Mutational analysis of a minibinder against a YaeF/Yiix family amidase

A binder at this site had to cover exposed hydrophobic side chains while also accommodating the charged residues and backbone groups of the neighbouring loops. The target was a permuted papain-like amidase of the YaeF/Yiix C92 family from Eubacteriales, possibly a single domain of the enzyme. All structures and binding effects described here were computed, and experiments might show something different.

Target sequence: MPNVYLLLSRTDTLFARAMHGLTGNRYTHVSLALDRDLEQMYSFARRYEIAPLPAGFIRENLYDGVYGRSGTADSLVLELPVSQKAYDRIARRLEKMERRQLDYGYDVLGLALAWLGIAHQRRNKFVCSQFVAQTLQEAGALELPDHPSLVRPEDFAYLEPLRVVYQGPLAWAGRVGRRAMAA

Starting binder: PIYTPEVQRRLAARFLRRLGRALDDYASGRASLDDVLAVMADHDRTVKRARRESTRQFYEEKRARARQ

The two are predicted to dock like this:
Amino acid sequence: MPNVYLLLSRTDTLFARAMHGLTGNRYTHVSLALDRDLEQMYSFARRYEIAPLPAGFIRENLYDGVYGRSGTADSLVLELPVSQKAYDRIARRLEKMERRQLDYGYDVLGLALAWLGIAHQRRNKFVCSQFVAQTLQEAGALELPDHPSLVRPEDFAYLEPLRVVYQGPLAWAGRVGRRAMAA
Amino acid sequence: PIYTPEVQRRLAARFLRRLGRALDDYASGRASLDDVLAVMADHDRTVKRARRESTRQFYEEKRARARQ
Repeated sequence: MPNVYLLLSRTDTLFARAMHGLTGNRYTHVSLALDRDLEQMYSFARRYEIAPLPAGFIRENLYDGVYGRSGTADSLVLELPVSQKAYDRIARRLEKMERRQLDYGYDVLGLALAWLGIAHQRRNKFVCSQFVAQTLQEAGALELPDHPSLVRPEDFAYLEPLRVVYQGPLAWAGRVGRRAMAA
Repeated sequence: PIYTPEVQRRLAARFLRRLGRALDDYASGRASLDDVLAVMADHDRTVKRARRESTRQFYEEKRARARQ
């Protein structure tokens, strides 16, 4: 039975710091990975390190950009066991989204609606947590208690059968940290 | 499910009324920015609590079905 992985993080951006200060939430961002080393990792976020916009579907690099500057930040890696069929559906969807990544945008209105606690669905617009939750739900990999648009990054830690496989500094969540811990 | 669209609308309406009053009080000098932020933080806690309860009920119901 294969697994997919979720990386929960608080990236070192002004927006992420503001959200943490206002909500007290430990994690403000979530990413979906096809491997434990977090080498095939995807989310909705800024496309360029130097500016908060444009934002949309991106393939993330744990050792570069905003993540590279946030190496001491707290992070959580969750493991989700999935059927091979669900794994393949997730992988195909991510491949299609990457090929068409300019068709997808960050759902800025969705941040406001999520704050209000109101479920919604917009065409090709996602916040990071909605993207992850909806991708997993549509693949049949994860049952959700509420609409995917209501899910916040920290909520994933409370969903069965997700389990924690790493907690600690972001810099060591992936390949480098796994090699150091396994030795 | 207990986090229904009706509950969502009710909580959002309450928040928007409270935010509106807090912003008016701030703009007229009767309240501080901290008072506005407190309204926002309280709403976040209210939604978070409601969603946690919805999650607890979801898994309780799921486990009950598995015992049949």

The 68-residue binder met the target with an N-terminal loop and two helices. Each variant was made from the best design available at the time, called the parent.

The first variant combined D44P and F58W in the second helix. Binder D44 had rested against target T23 and W115 and formed a salt bridge with R152, while F58 had covered target E143, L144 and P145. Predicted affinity decreased sharply, and the parent was kept. The variant could not be placed reliably on the target. Proline lacks the amide hydrogen that a helix needs, which made D44P the likelier cause, although this variant did not separate the mutations.

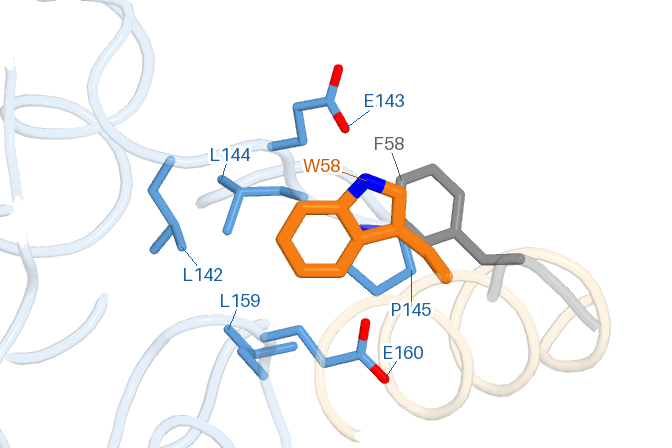
F58W overlaid on the parent's pose, with the old side chain in gray, the new one in orange, and target residues, including E143, L144, P145 and L159, in blue. Only one of the repeated predictions is pictured each time, with dashes for its possible hydrogen bonds; only those that persist from model to model count as bonds in the text.

F58L, made alone, replaced the ring lying across target E143 to P145 with a smaller aliphatic group. It was predicted to impair binding and was dropped. Leucine reached E143 and P145 but not L144, and binder A12 and L16 lost contact with target L116, while H43 lost its hydrogen bond to the W115 backbone. A broad aromatic face probably covered this stretch of loop better.

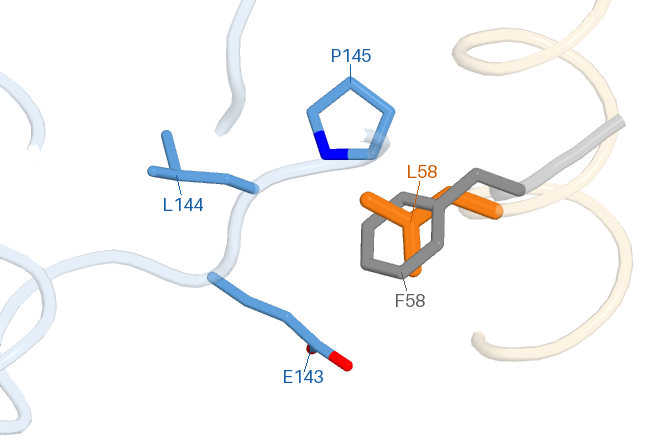
F58L beside target E143, L144 and P145.

Next came L37K with S54N. Binder L37 had leaned on target L22, and S54 had hydrogen-bonded to target D146. The modelled interface improved, and this variant became the parent. K37 only grazed L22, whereas N54 kept the D146 bond and added one to the backbone of target P145. Binder R51 also came near the like-charged target R152. The longer amide's ability to bridge two loop residues plausibly explained the gain, but neither mutation was tested alone.

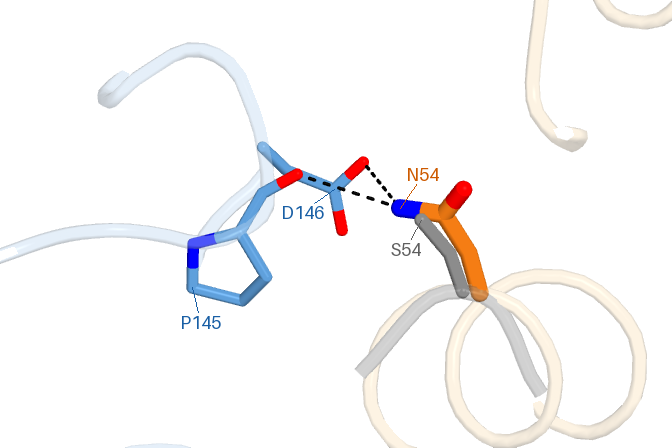
S54N beside target P145 and D146.

M40W and K62R altered a methionine lying against target L22 and W115 and a lysine paired with target E143. Together they were expected to hurt considerably and were not kept. W40 touched W115 but lost L22. R62 formed salt bridges with both E143 and E160, and binder K48 gained one with target E154. The rigid indole may have fitted poorly where flexible methionine had spanned two hydrophobic residues, at a cost that extra ion pairs did not offset.

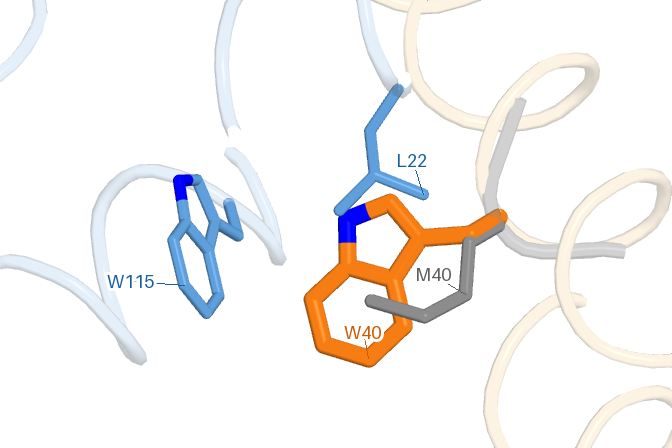
M40W with target L22 and W115.

A12P was then paired with R52K. In the first helix, binder A12 had sat against target L116 and I118, while R52 had no steady partner in this parent. Predicted affinity decreased, so the parent stood. P12 retained only I118, and K52 made no lasting contact. Binder Q8 also stopped packing against I118, and L16 against L116, suggesting that proline had disturbed the seating of the first helix.

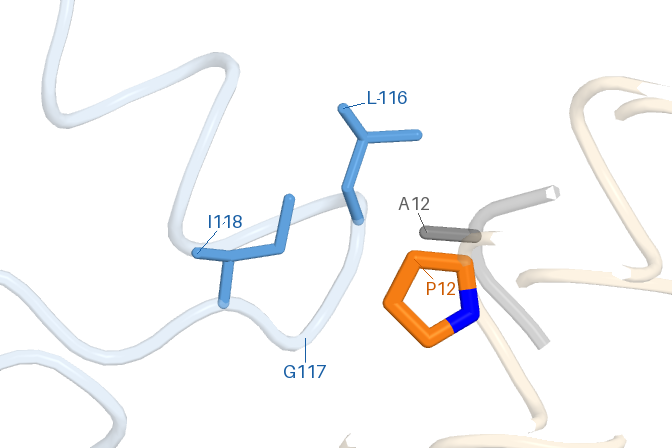
A12P near target L116, G117 and I118.

L19F and D24R changed two first-helix residues of the binder, neither in steady contact with the target. The pair was predicted to improve binding, and both were carried forward. The new side chains did not engage the target either, so the contacts did not explain the result. An effect on the binder's own packing or charge was possible.

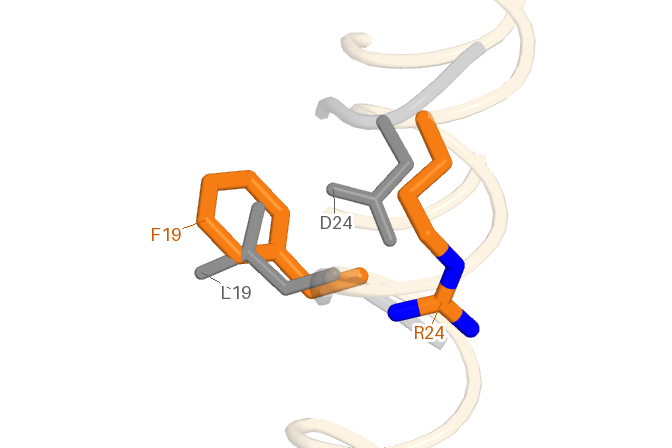
L19F and D24R on the binder, with no target residue close enough to be drawn.

The following variant carried M40I and Y59G. Binder M40 had bridged target L22 and W115, and Y59 had lain against target L159 and E160, hydrogen-bonding to the E160 backbone. The modelled interface deteriorated markedly, and the variant was discarded. Isoleucine, like tryptophan, kept W115 but lost L22, and glycine preserved none of the tyrosine's contacts. Binder K62 moved from target E143 to the E160 backbone, and R65 took over E143. Lost packing at both positions probably contributed, perhaps along with glycine's weak helix propensity.

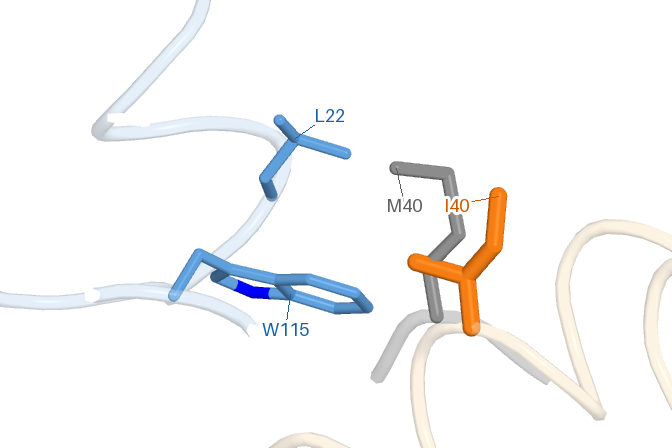
M40I with target L22 and W115.

F58W was next made on its own, at a phenylalanine that in this parent touched target L144 and P145. It was predicted to be harmless but offered no clear gain, and F58 stayed. Tryptophan kept both contacts and also reached E143. The position thus appeared to accept either aromatic ring, which pointed further to D44P as the problem in the first variant.

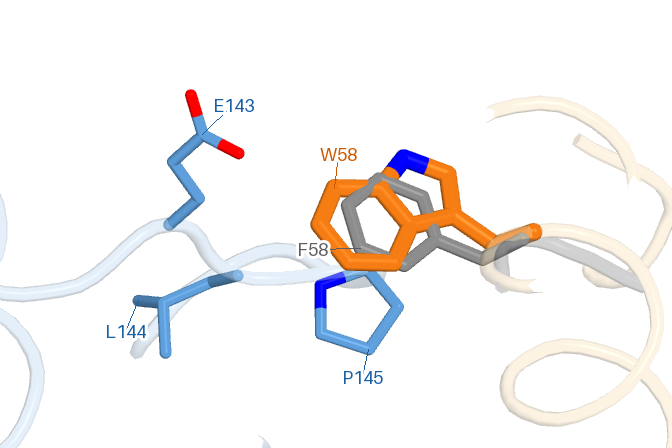
F58W against target E143, L144 and P145.

A12P was also made singly, replacing the alanine that met target L116 and I118. This mutation was expected to hurt and was not adopted. Proline touched L116, G117 and I118, and binder D44 gained a hydrogen bond to target W115. However, binder Y3 and Q8 lost their hydrogen bonds to the backbones of target G117 and A119. The details differed from the earlier A12P variant, but both were consistent with proline distorting the helix and displacing its neighbours.

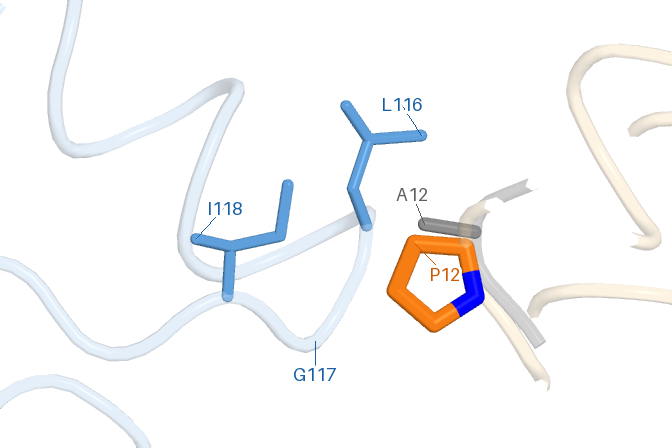
A12P alongside target L116, G117 and I118.

Y3Q and V47D were introduced together. Binder Y3 had hydrogen-bonded to the target G117 backbone and rested on G117 and L150, whereas V47 had only brushed target L116, G117 and R152. The combination was predicted to be harmful, leaving the parent unchanged. Q3 made no steady contact. D47 formed a salt bridge with R152, and binder R51 and R52 gained others, but Q8, A12 and H43 each lost an interaction with the target's L116 to A119 segment. Once more, added ion pairs seemed a poor exchange for close packing and backbone hydrogen bonds.

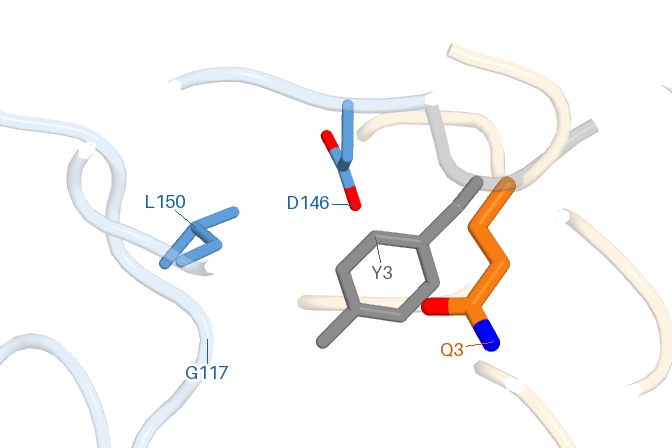
Y3Q near target G117, D146 and L150.

Y3K replaced the same tyrosine on target G117 and L150, this time with R63K, at an arginine that had paired with target E160. Predicted affinity decreased steeply, and neither mutation was retained. K3 made only glancing contact with target P145 and D146, and K63 had no stable partner. Lysine evidently did not substitute for the aromatic ring, and at position 63 it may have lacked arginine's reach. The share of each loss was unresolved.

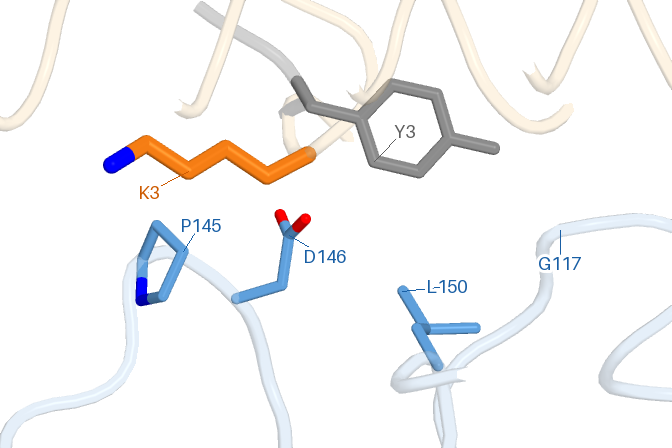
Y3K with target G117, P145, D146 and L150.

V47P was combined with F58W, changing the valine at the edge of target L116, G117 and R152 and the ring on target L144 and P145. The variant was predicted to impair binding severely and was set aside. No dependable bound arrangement emerged. Because F58W alone had been neutral in the same parent, the damage was attributable to V47P, which probably disrupted the middle of the second helix.

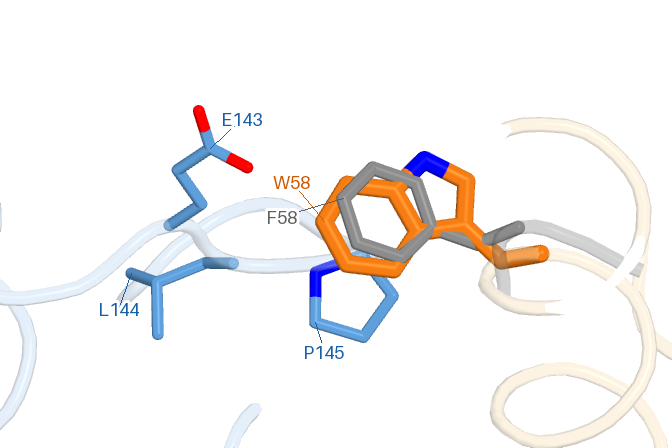
F58W shown with target E143, L144 and P145.

Y59V and K62R changed the tyrosine on target L159 and E160 and the lysine paired with target E143. The modelled interface deteriorated, and the parent was retained. V59 merely skimmed target Y158, while R62 kept the E143 salt bridge and binder R65 joined it. Since that ion pair survived, the likelier cause was the loss of tyrosine's packing and hydrogen bond, which neither valine nor glycine had reproduced.

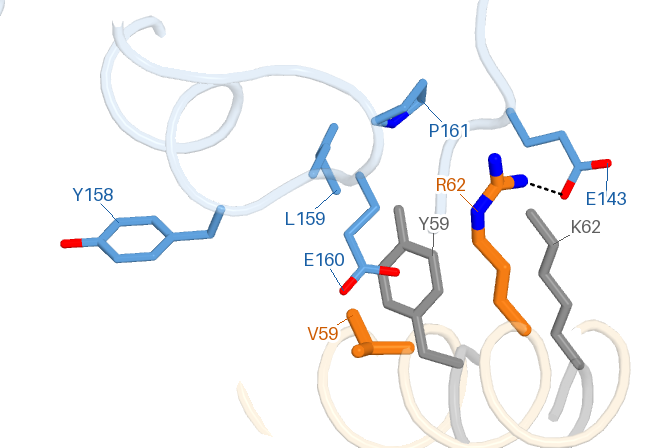
Y59V and K62R among target E143, Y158, L159, E160 and P161.

F15Y and N54Y placed tyrosines where binder F15 had packed against target W115 and L116 and where N54 had bonded to target P145 and D146. They were expected to hurt substantially and were not carried forward. Y15 kept its packing and added a hydrogen bond to W115, while Y54 held P145 but lost D146. Binder Y3 and Q8 lost their bonds to the target backbone, and Y3 also left L150. Either larger side chain could have shifted the binder enough to loosen its N-terminal contacts.

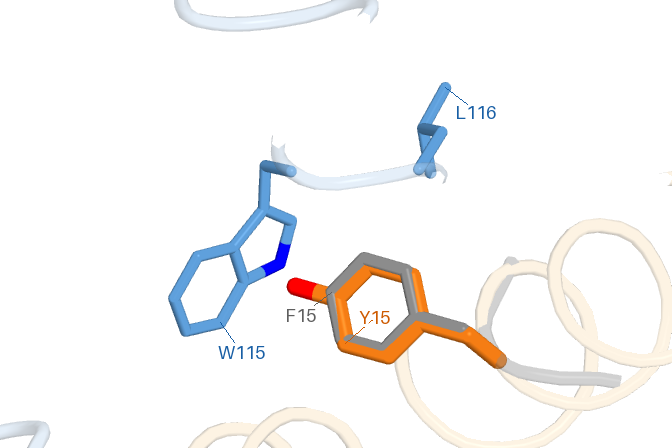
F15Y against target W115 and L116.

D44S shortened the aspartate that had touched target T23 and W115 and formed a salt bridge with R152. Predicted affinity increased, and the mutation was kept. Serine retained only the W115 contact, so no new interaction at this position accounted for the gain. Partly burying a carboxylate beside tryptophan may have cost more than the salt bridge returned. Serine would have relieved that cost while, unlike proline, preserving the backbone hydrogen bonding of the helix.

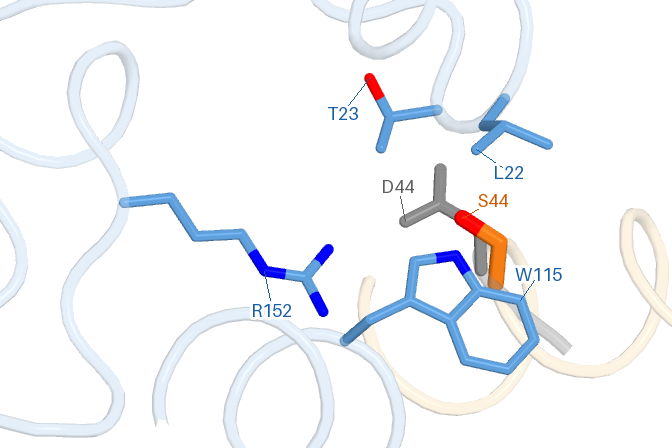
D44S with target L22, T23, W115 and R152.

This variant was the best design overall. It carried L19F, D24R, L37K, D44S and S54N, had a confidently modelled interface, and was predicted to bind far better than the starting design.

Final binder: PIYTPEVQRRLAARFLRRFGRALRDYASGRASLDDVKAVMADHSRTVKRARRENTRQFYEEKRARARQ

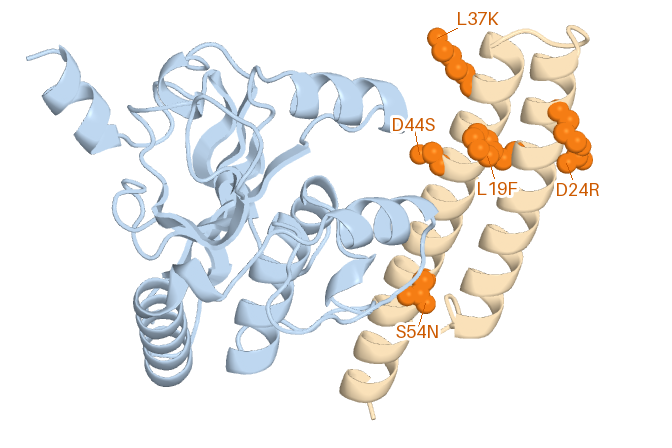
The final complex, with the target in pale blue, the binder in pale orange, and side chains that differ from the start as orange spheres.

Taken together, the predictions favored a binder that held both the hydrophobic patch around target W115 and the acidic stretch from E143 to E160, although many positions were changed only in pairs. Around the patch, they favored an aromatic Y3 on target G117 and L150, a small helix-forming A12, F15 on W115 and L116, and a flexible M40 reaching both target L22 and W115. Small, neutral serine was preferred to aspartate at binder position 44. Binder Q8 and H43, never mutated, supplied hydrogen bonds to the target backbone.

Along the acidic stretch, the predictions favored an amide at binder position 54 bridging target P145 and D146, an aromatic ring at 58, tyrosine at 59 and arginine at 63, with K48, R51 and K62 providing further salt bridges. They disfavored proline in either helix, non-aromatic replacements at binder positions 3, 58 and 59, and new salt bridges gained at the expense of packing or hydrogen bonds to the target backbone.